User: How can a nanobody cover a site that mixes exposed hydrophobic side chains with acidic ones? The site belongs to a Flavobacterium type II toxin-antitoxin system toxin of the RelE/ParE family.

Target sequence: MDKYAIEMLFWAEQDLNEIALYYKSLSNELGDKFYYQVRKVIESLKVNPFYQTDFGNIRKIPVQKFPYKVFFKVDEENKIVYIEAIISDHILPFSTKIK

Starting nanobody: QVQLQESGGGLVQAGGSLRLSCAASGTLSEISPIGWYRQAPGKQREWVAGISGGGNTNYADFVKGRFTISRDNAKNTVFLQMNSLKPEDTAVYYCNRLGPFGGKPYGPWGKGTQVTVSS

Computed backbone of the complex, before any changes:
Amino acid sequence: MDKYAIEMLFWAEQDLNEIALYYKSLSNELGDKFYYQVRKVIESLKVNPFYQTDFGNIRKIPVQKFPYKVFFKVDEENKIVYIEAIISDHILPFSTKIK
Amino acid sequence: QVQLQESGGGLVQAGGSLRLSCAASGTLSEISPIGWYRQAPGKQREWVAGISGGGNTNYADFVKGRFTISRDNAKNTVFLQMNSLKPEDTAVYYCNRLGPFGGKPYGPWGKGTQVTVSS
């Protein structure tokens, strides 16, 4: 089976953990639902990662039912998908004072 | 692990300009939101400017019109152009990757780059 390997890059792993911790602080069920939707994205990328490019070589796919997208690049030669970020499309940087 | 390194600081007269650089030692995705922060002696670290992966920028009120944040994805670097510098801009400046909500930087903080503005 010609599936793609998934490599979660450092900051994408941090994004996943931060979002999951936020939802888990609201309820364990909500945290589990978020992980489930991310896993569904990961499994789909193993089979078909050729989603429309956003800019440069970065592609994106939504995490269903949550306001985040998984941003990734595809190494076609080595059959690897690099997960580079899990963030909202319209995130604007702002002060740490907001928290 | 990916590390961000600040450079470009120095001593400058009031009214002068400096350009700070935030360079990654590993892969810096062009989608990664990056922020600049500063800390003066005896003060808390404060946000200065940020840039999203889509190129949207935002600035603290105290630097609007004087500072410009930009990124060069080919060089794996984010820049802070600082014009019309004032003595109160004297601080150590830091950059960091912002979290998925855009507000909280991930840390840990680098060593920063010292900016000193003389009167």
């Amino acid at each position: 089976m010609d599936k793609y390997a998934i490599e979660m890059l450092f900051w994408a792993e941090q994004d996943l953990n931060e979002i999951a911790l936020y939802y888990k602080s609201l309820s364990n069920e909500l945290g589990d639902k978020f992980y489930y939707q991310v896993r569904k994205v990961i499994e789909s990328l193993k089979v078909n990662p050729f989603y429309q490019t956003d800019f440069g070589n970065i592609r994106k796919i939504p995490v269903q039912k949550f306001p985040y997208k998984v941003f990734f690049k595809v190494d076609e030669e080595n059959k690897i998908v690099y997960i580079e970020a899990i963030i909202s499309d319209h995130i604007l940087p702002f002060s740490t004072k907001i928290k | 692990q990916v590390q961000l390194q600040e450079s470009g600081g120095g001593l400058v007269q009031a009214g002068g300009s400096l350009r700070l650089s935030c360079a990654a030692s590993g892969t810096l995705s062009e989608i990664s939101p990056i922020g600049w922060y500063r800390q003066a002696p005896g003060k808390q670290r404060e946000w200065v400017a940020g840039i999203s992966g889509g190129g949207n920028t935002n600035y603290a009120d105290f630097v609007k019109g004087r500072f410009t944040i930009s990124r060069d994805n080919a060089k794996n670097t984010v820049f802070l152009q600082m014009n019309s510098l004032k003595p109160e801009d004297t601080a150590v400046y830091y950059c960091n990757r912002l979290g998925p909500f855009g507000g909280k930087p991930y840390g840990p903080w680098g060593k920063g780059t010292q900016v000193t503005v003389s009167s």

Advisor: It has to bury greasy surface while giving nearby charges polar partners. Initially, CDR1 lies against a hydrophobic patch on the target's strands, CDR3 against a helix, and framework W47 against the loop at target P93 to S95. Numbering is sequential along each chain, not by an antibody scheme. All structures and binding outcomes here come from computation, not measurement.

User: What about mutating the binder from S to H at position 29, G to W at 50 and Y to N at 106?

Advisor: S29 hydrogen-bonds to target E84, G50 has no regular partner, and Y106 touches target W11 and Q14 while hydrogen-bonding to D15 and the helix backbone. Predicted affinity is lower, with no reliable pose. Losing the tyrosine's network may matter, but the three mutations cannot be separated.

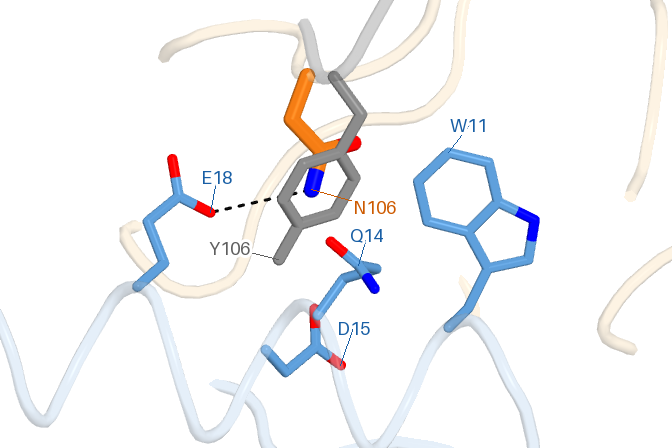
Y to N at 106 near target W11, Q14, D15 and E18, with the old side chain gray, the new orange and the target blue. Only one of the repeated predictions is pictured each time, with dashes for its possible hydrogen bonds; the discussion ignores those that don't recur across predictions.

User: And G to F at 50, N to F at 56 and P to K at 105?

Advisor: N56 grazes target L92; the others make no lasting contact. The mutant is predicted to bind far worse. Its placement is uncertain, so contacts cannot explain why.

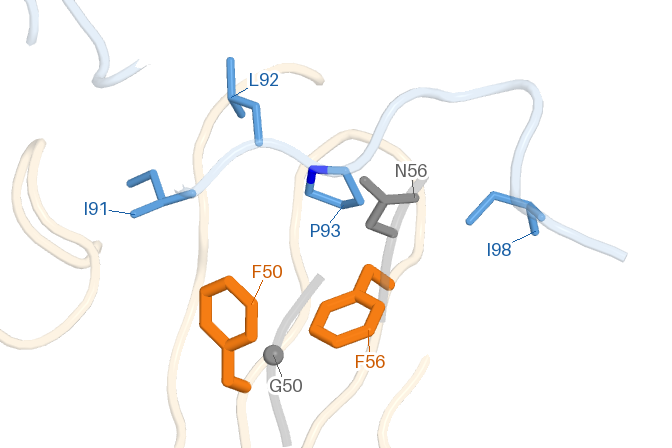
N to F at 56 and G to F at 50, with target I91, L92, P93 and I98.

User: How about I to V at 51 with G to K at 103?

Advisor: Neither original residue consistently touches the target. Computed binding goes down, and no dependable pose emerges. An effect on loop shape is possible.

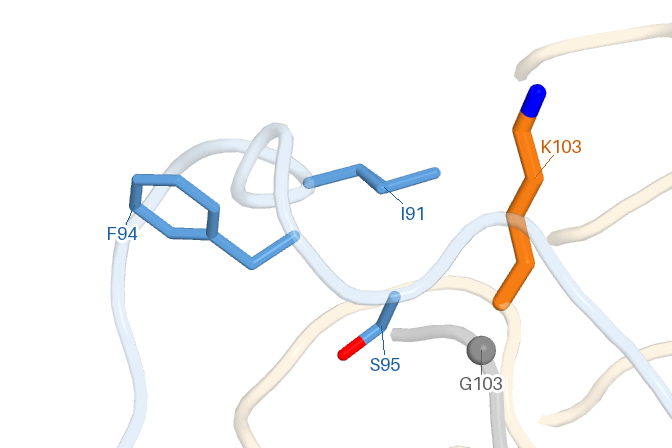
G to K at 103, with target I91, F94 and S95.

User: What of I to P at 31 and G to K at 99?

Advisor: I31 rests against target F55, I58, F71 and I87, while G99 skims I91. The pair is expected to reduce affinity sharply. The pose is doubtful, but proline could distort CDR1 at the hydrophobic patch, or lysine could crowd CDR3.

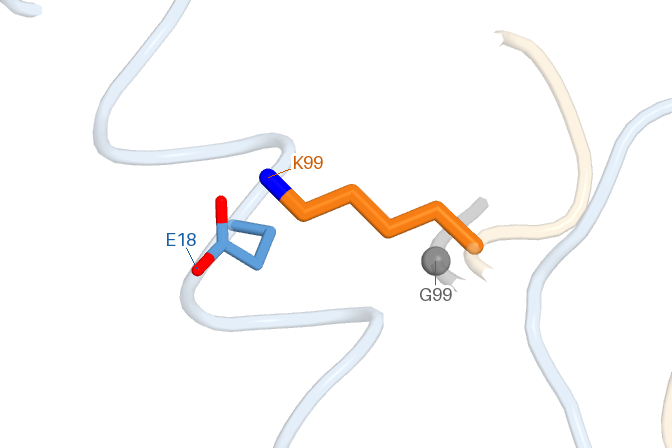
G to K at 99, with target E18.

User: Suppose G becomes V at 99 and Y becomes Q at 106?

Advisor: These replace the glycine near target I91 and the tyrosine on the helix. The mutant badly underperforms in silico, without a trustworthy pose. Glutamine can hydrogen-bond but lacks a ring, and valine restricts the backbone; either could contribute.

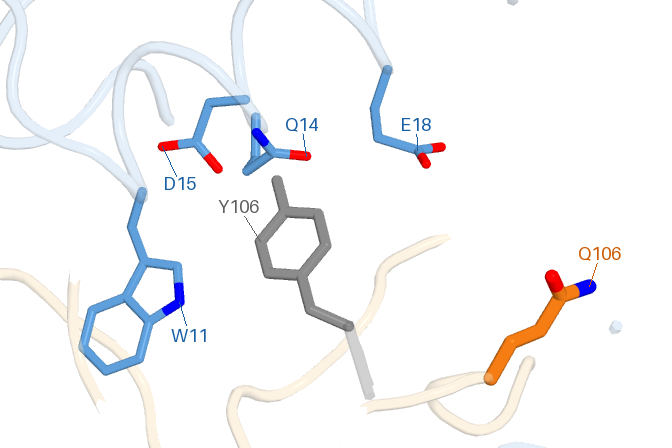
Y to Q at 106, with target W11, Q14, D15 and E18.

User: What about G to P at 103 with Y to F at 106?

Advisor: G103 has no steady partner, while Y106 meets target W11, Q14 and D15. Predicted affinity is lower, and the placement is unresolved. Phenylalanine keeps the ring, so the missing hydroxyl may matter, though proline could equally be responsible.

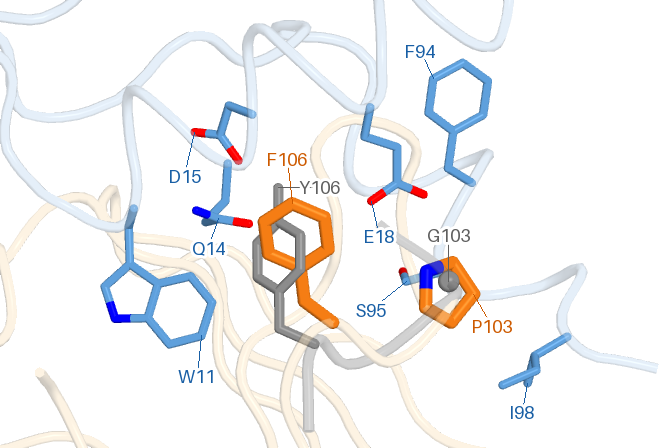
Y to F at 106 and G to P at 103, with target W11, D15, F94 and S95.

User: And G to F at 103 alone?

Advisor: This puts a ring where there is no regular target contact. Computed binding goes down. With no convincing pose, the cause stays open.

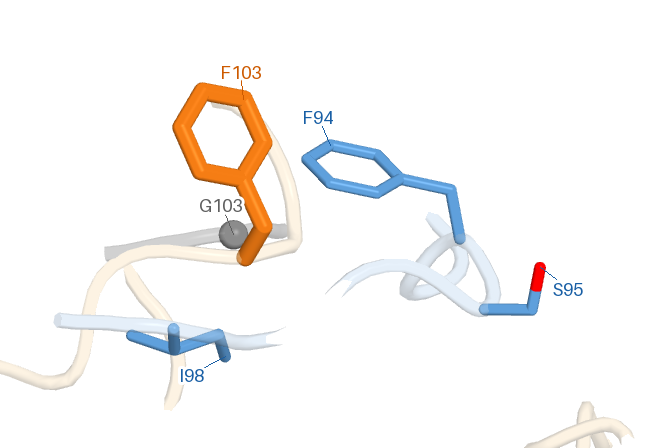
G to F at 103, with target F94, S95 and I98.

User: How about L to F at 28, G to L at 50 and Y to S at 106?

Advisor: L28 and Y106 both touch target W11; G50 has no consistent partner. The mutant is predicted to bind much worse and has no reliable pose. Serine probably cannot span the tyrosine's contacts, although Y106 is never changed alone.

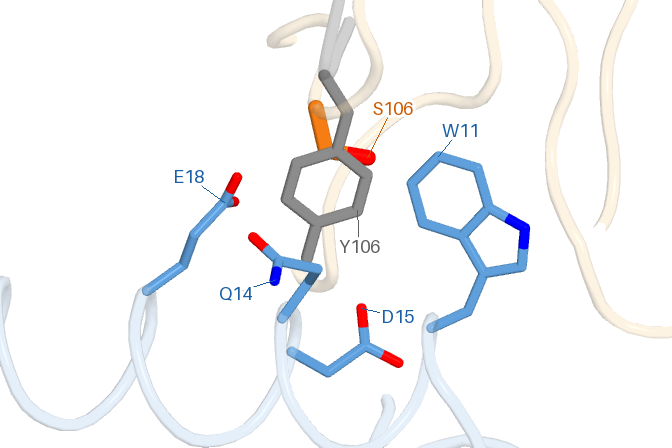
Y to S at 106, with target W11, Q14, D15 and E18.

User: What does L to V at 28 do?

Advisor: It shortens a side chain resting on target W11, and it underperforms in silico. Valine still reaches W11, and binder S52 and N58 gain contact with target I91, so the contacts do not explain the decline.

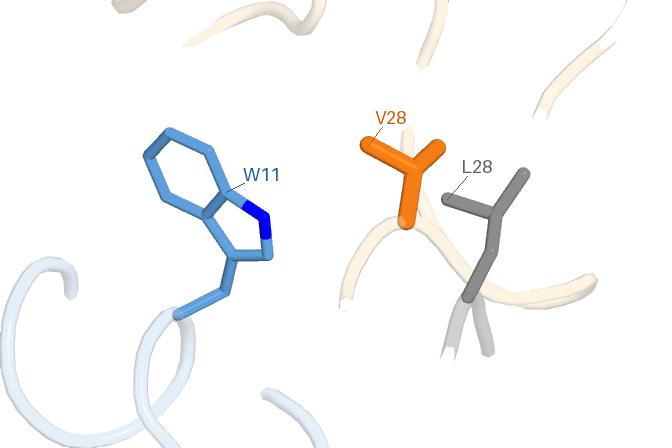
L to V at 28, with target W11.

User: And N to V at 58 with R to F at 97?

Advisor: N58 brushes target P93, while R97 lies against W11 and forms a salt bridge with D15. Predicted affinity is much lower, and the starting design remains the incumbent. The pose is uncertain, but phenylalanine cannot pair with a carboxylate, a plausible cost.

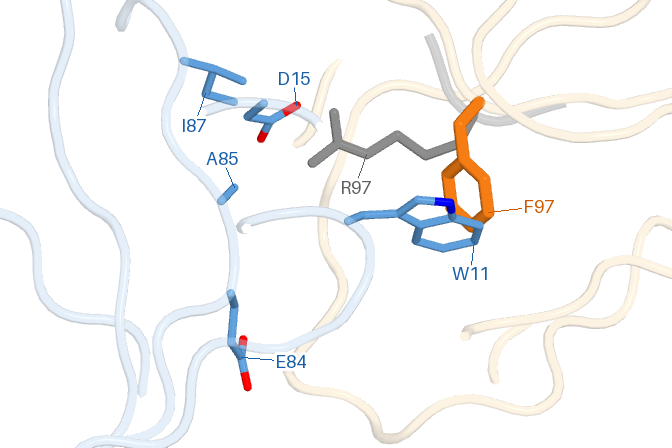
R to F at 97, with target W11, D15, E84 and I87.

User: What about G to W at 53?

Advisor: G53 only grazes target F55. The mutation is expected to enhance affinity, and this mutant becomes the incumbent. In a shifted pose, tryptophan touches target F55, K60, K69, F71, I87 and D89, and hydrogen-bonds to D89 and the S88 backbone. Indole offers both a broad face and a hydrogen-bond donor, which likely suits this mixed surface and outweighs binder V2 and R97 leaving target W11.

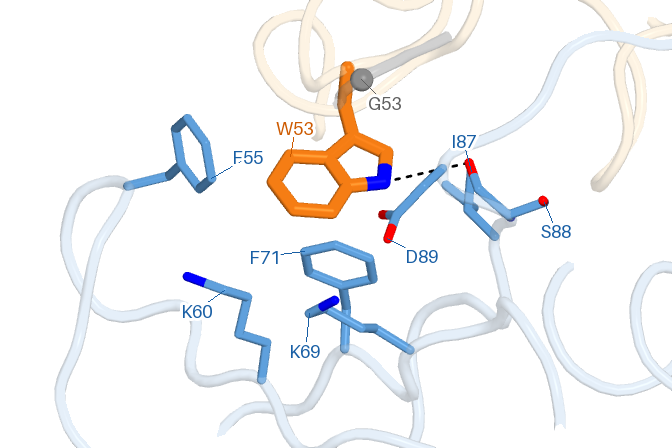
G to W at 53, with target F55, K60, F71, I87, S88 and D89.

User: With W53 present, what does G to F at 103 do?

Advisor: G103 now skims target L92 and F94. The mutant is predicted to bind worse than the incumbent. The ring reaches L92, but the pose moves: binder W53 loses target K60, and binder E30 leaves F55, pairing with K73 but nearing the like-charged E84. That rearrangement may cancel the ring's benefit.

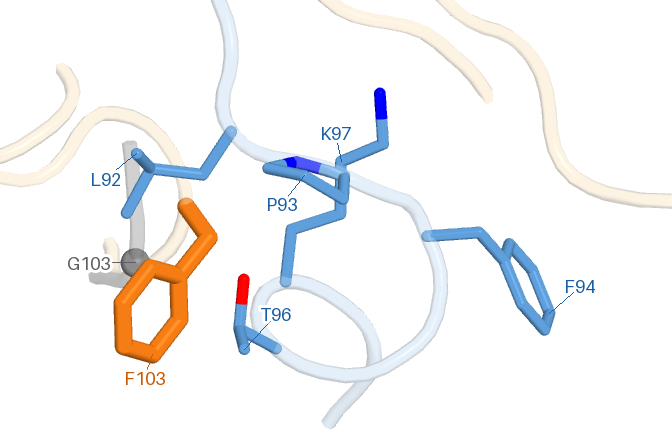
G to F at 103, with target L92, P93 and F94.

User: How about L to Y at 28 and F to V at 101?

Advisor: In the incumbent, L28 touches target E84. F101 contacts target E18, I19, Y22, Y68 and L92, with a backbone hydrogen bond to L92. Computed binding goes up, so both mutations carry forward. Y28 meets target W11, as do binder V2 and L4, while V101 keeps E18, I19 and Y22. Better coverage of W11 may help, but neither mutation is isolated.

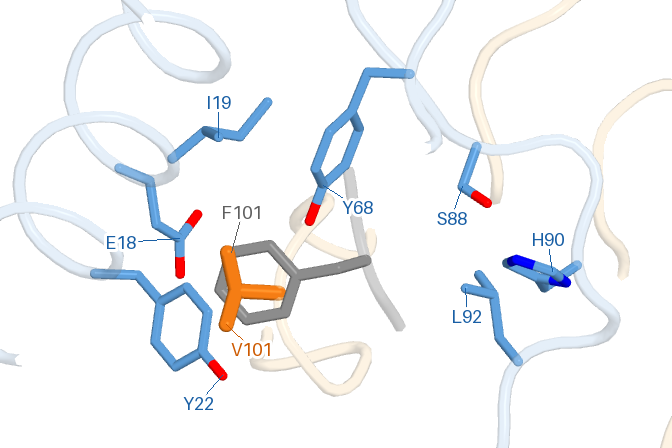
F to V at 101, with target E18, I19, Y22, Y68 and L92.

User: And L to M at 98 with P to G at 100?

Advisor: L98 touches target F94. P100 sits against target D15, E18, I19 and I87, its backbone hydrogen-bonding to Y68. Predicted affinity is far lower. M98 has no stable partner, and G100 merely brushes E18 and I19. The pair likely sacrifices both buried surface and loop rigidity.

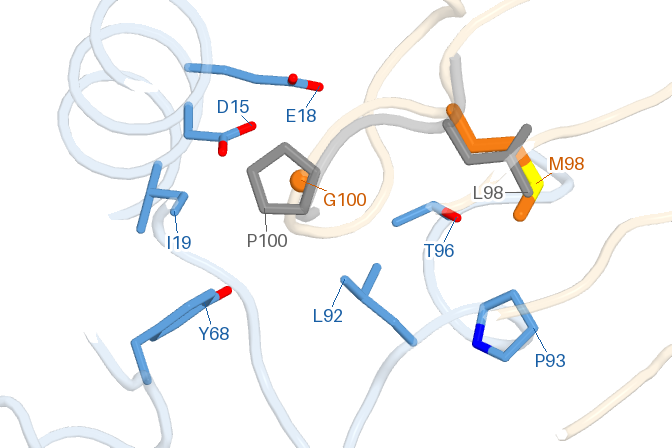
P to G at 100 and L to M at 98, with target D15, E18, I19, Y68 and P93.

User: What of G to Y at 54?

Advisor: Binder G54 makes no lasting contact. The mutant underperforms the incumbent in silico, although tyrosine hydrogen-bonds to target D54 and K60 and touches D89. Those contacts do not explain the result; perhaps the loop needs glycine's flexibility.

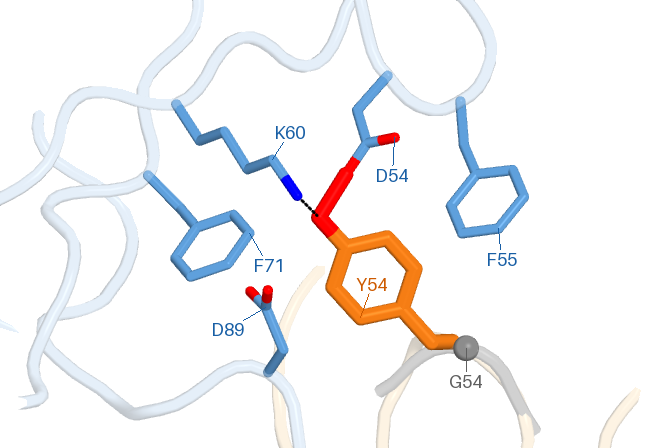
G to Y at 54, with target D54, K60 and D89.

User: What about Y to L at 28, W to G at 53 and G to F at 103?

Advisor: Y28 touches target W11, W53 covers F55, F71, I87 and D89, and G103 skims F94. The mutant outperforms the incumbent in silico and replaces it. The restored L28 and G53 make little or no contact, but F103 meets target P93, and binder R45, W47 and S52 gain target I98, S95 and L92, respectively. A closer fit to this loop may explain the gain. Since F103 lowers predicted affinity in two other settings, its effect appears to depend on accompanying residues.

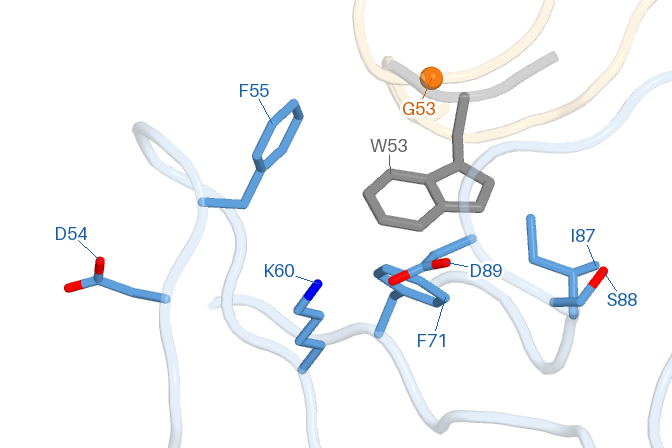
W to G at 53, with target F55, F71, I87 and D89.

User: Which design is best overall?

Advisor: That mutant, which differs from the start only by V101 and F103. It is predicted to bind far better than the start, with a confidently modelled interface.

Final sequence: QVQLQESGGGLVQAGGSLRLSCAASGTLSEISPIGWYRQAPGKQREWVAGISGGGNTNYADFVKGRFTISRDNAKNTVFLQMNSLKPEDTAVYYCNRLGPVGFKPYGPWGKGTQVTVSS

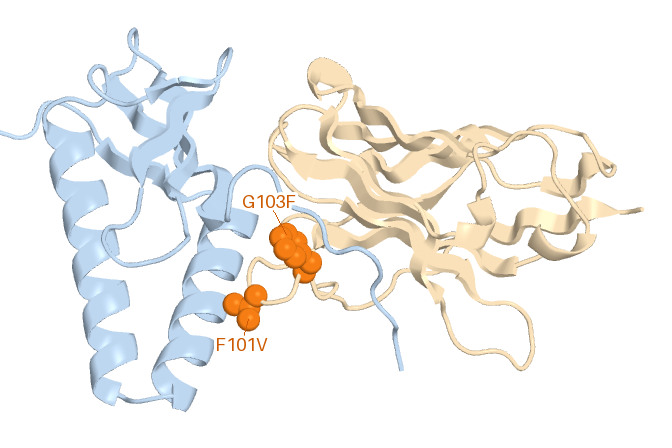
The final complex, with the target pale blue, the binder pale orange and side chains differing from the start as orange spheres.

User: What does this target want from a binder?

Advisor: On the helix, the predictions favor ring-shaped and polar side chains together. Binder R97 pairs with target D15, Y106 covers W11 and hydrogen-bonds to D15 and E18, and compact P100 and V101 fit against I19. On the strands, they favor hydrophobic I31 against target I58 and F71, with small, polar S29 bonding to E84. Along the target loop from L92 to I98, they favor aromatic contacts from binder Y37, W47 and F103, the last only alongside V101. Tryptophan at 53 helps in one setting but is dispensable.

The predictions discourage valine at 28 and tyrosine at 54. They also disfavor mutants that replace I31, R97, P100 or Y106, or enlarge G50 or G99, though that evidence comes only from combined mutations.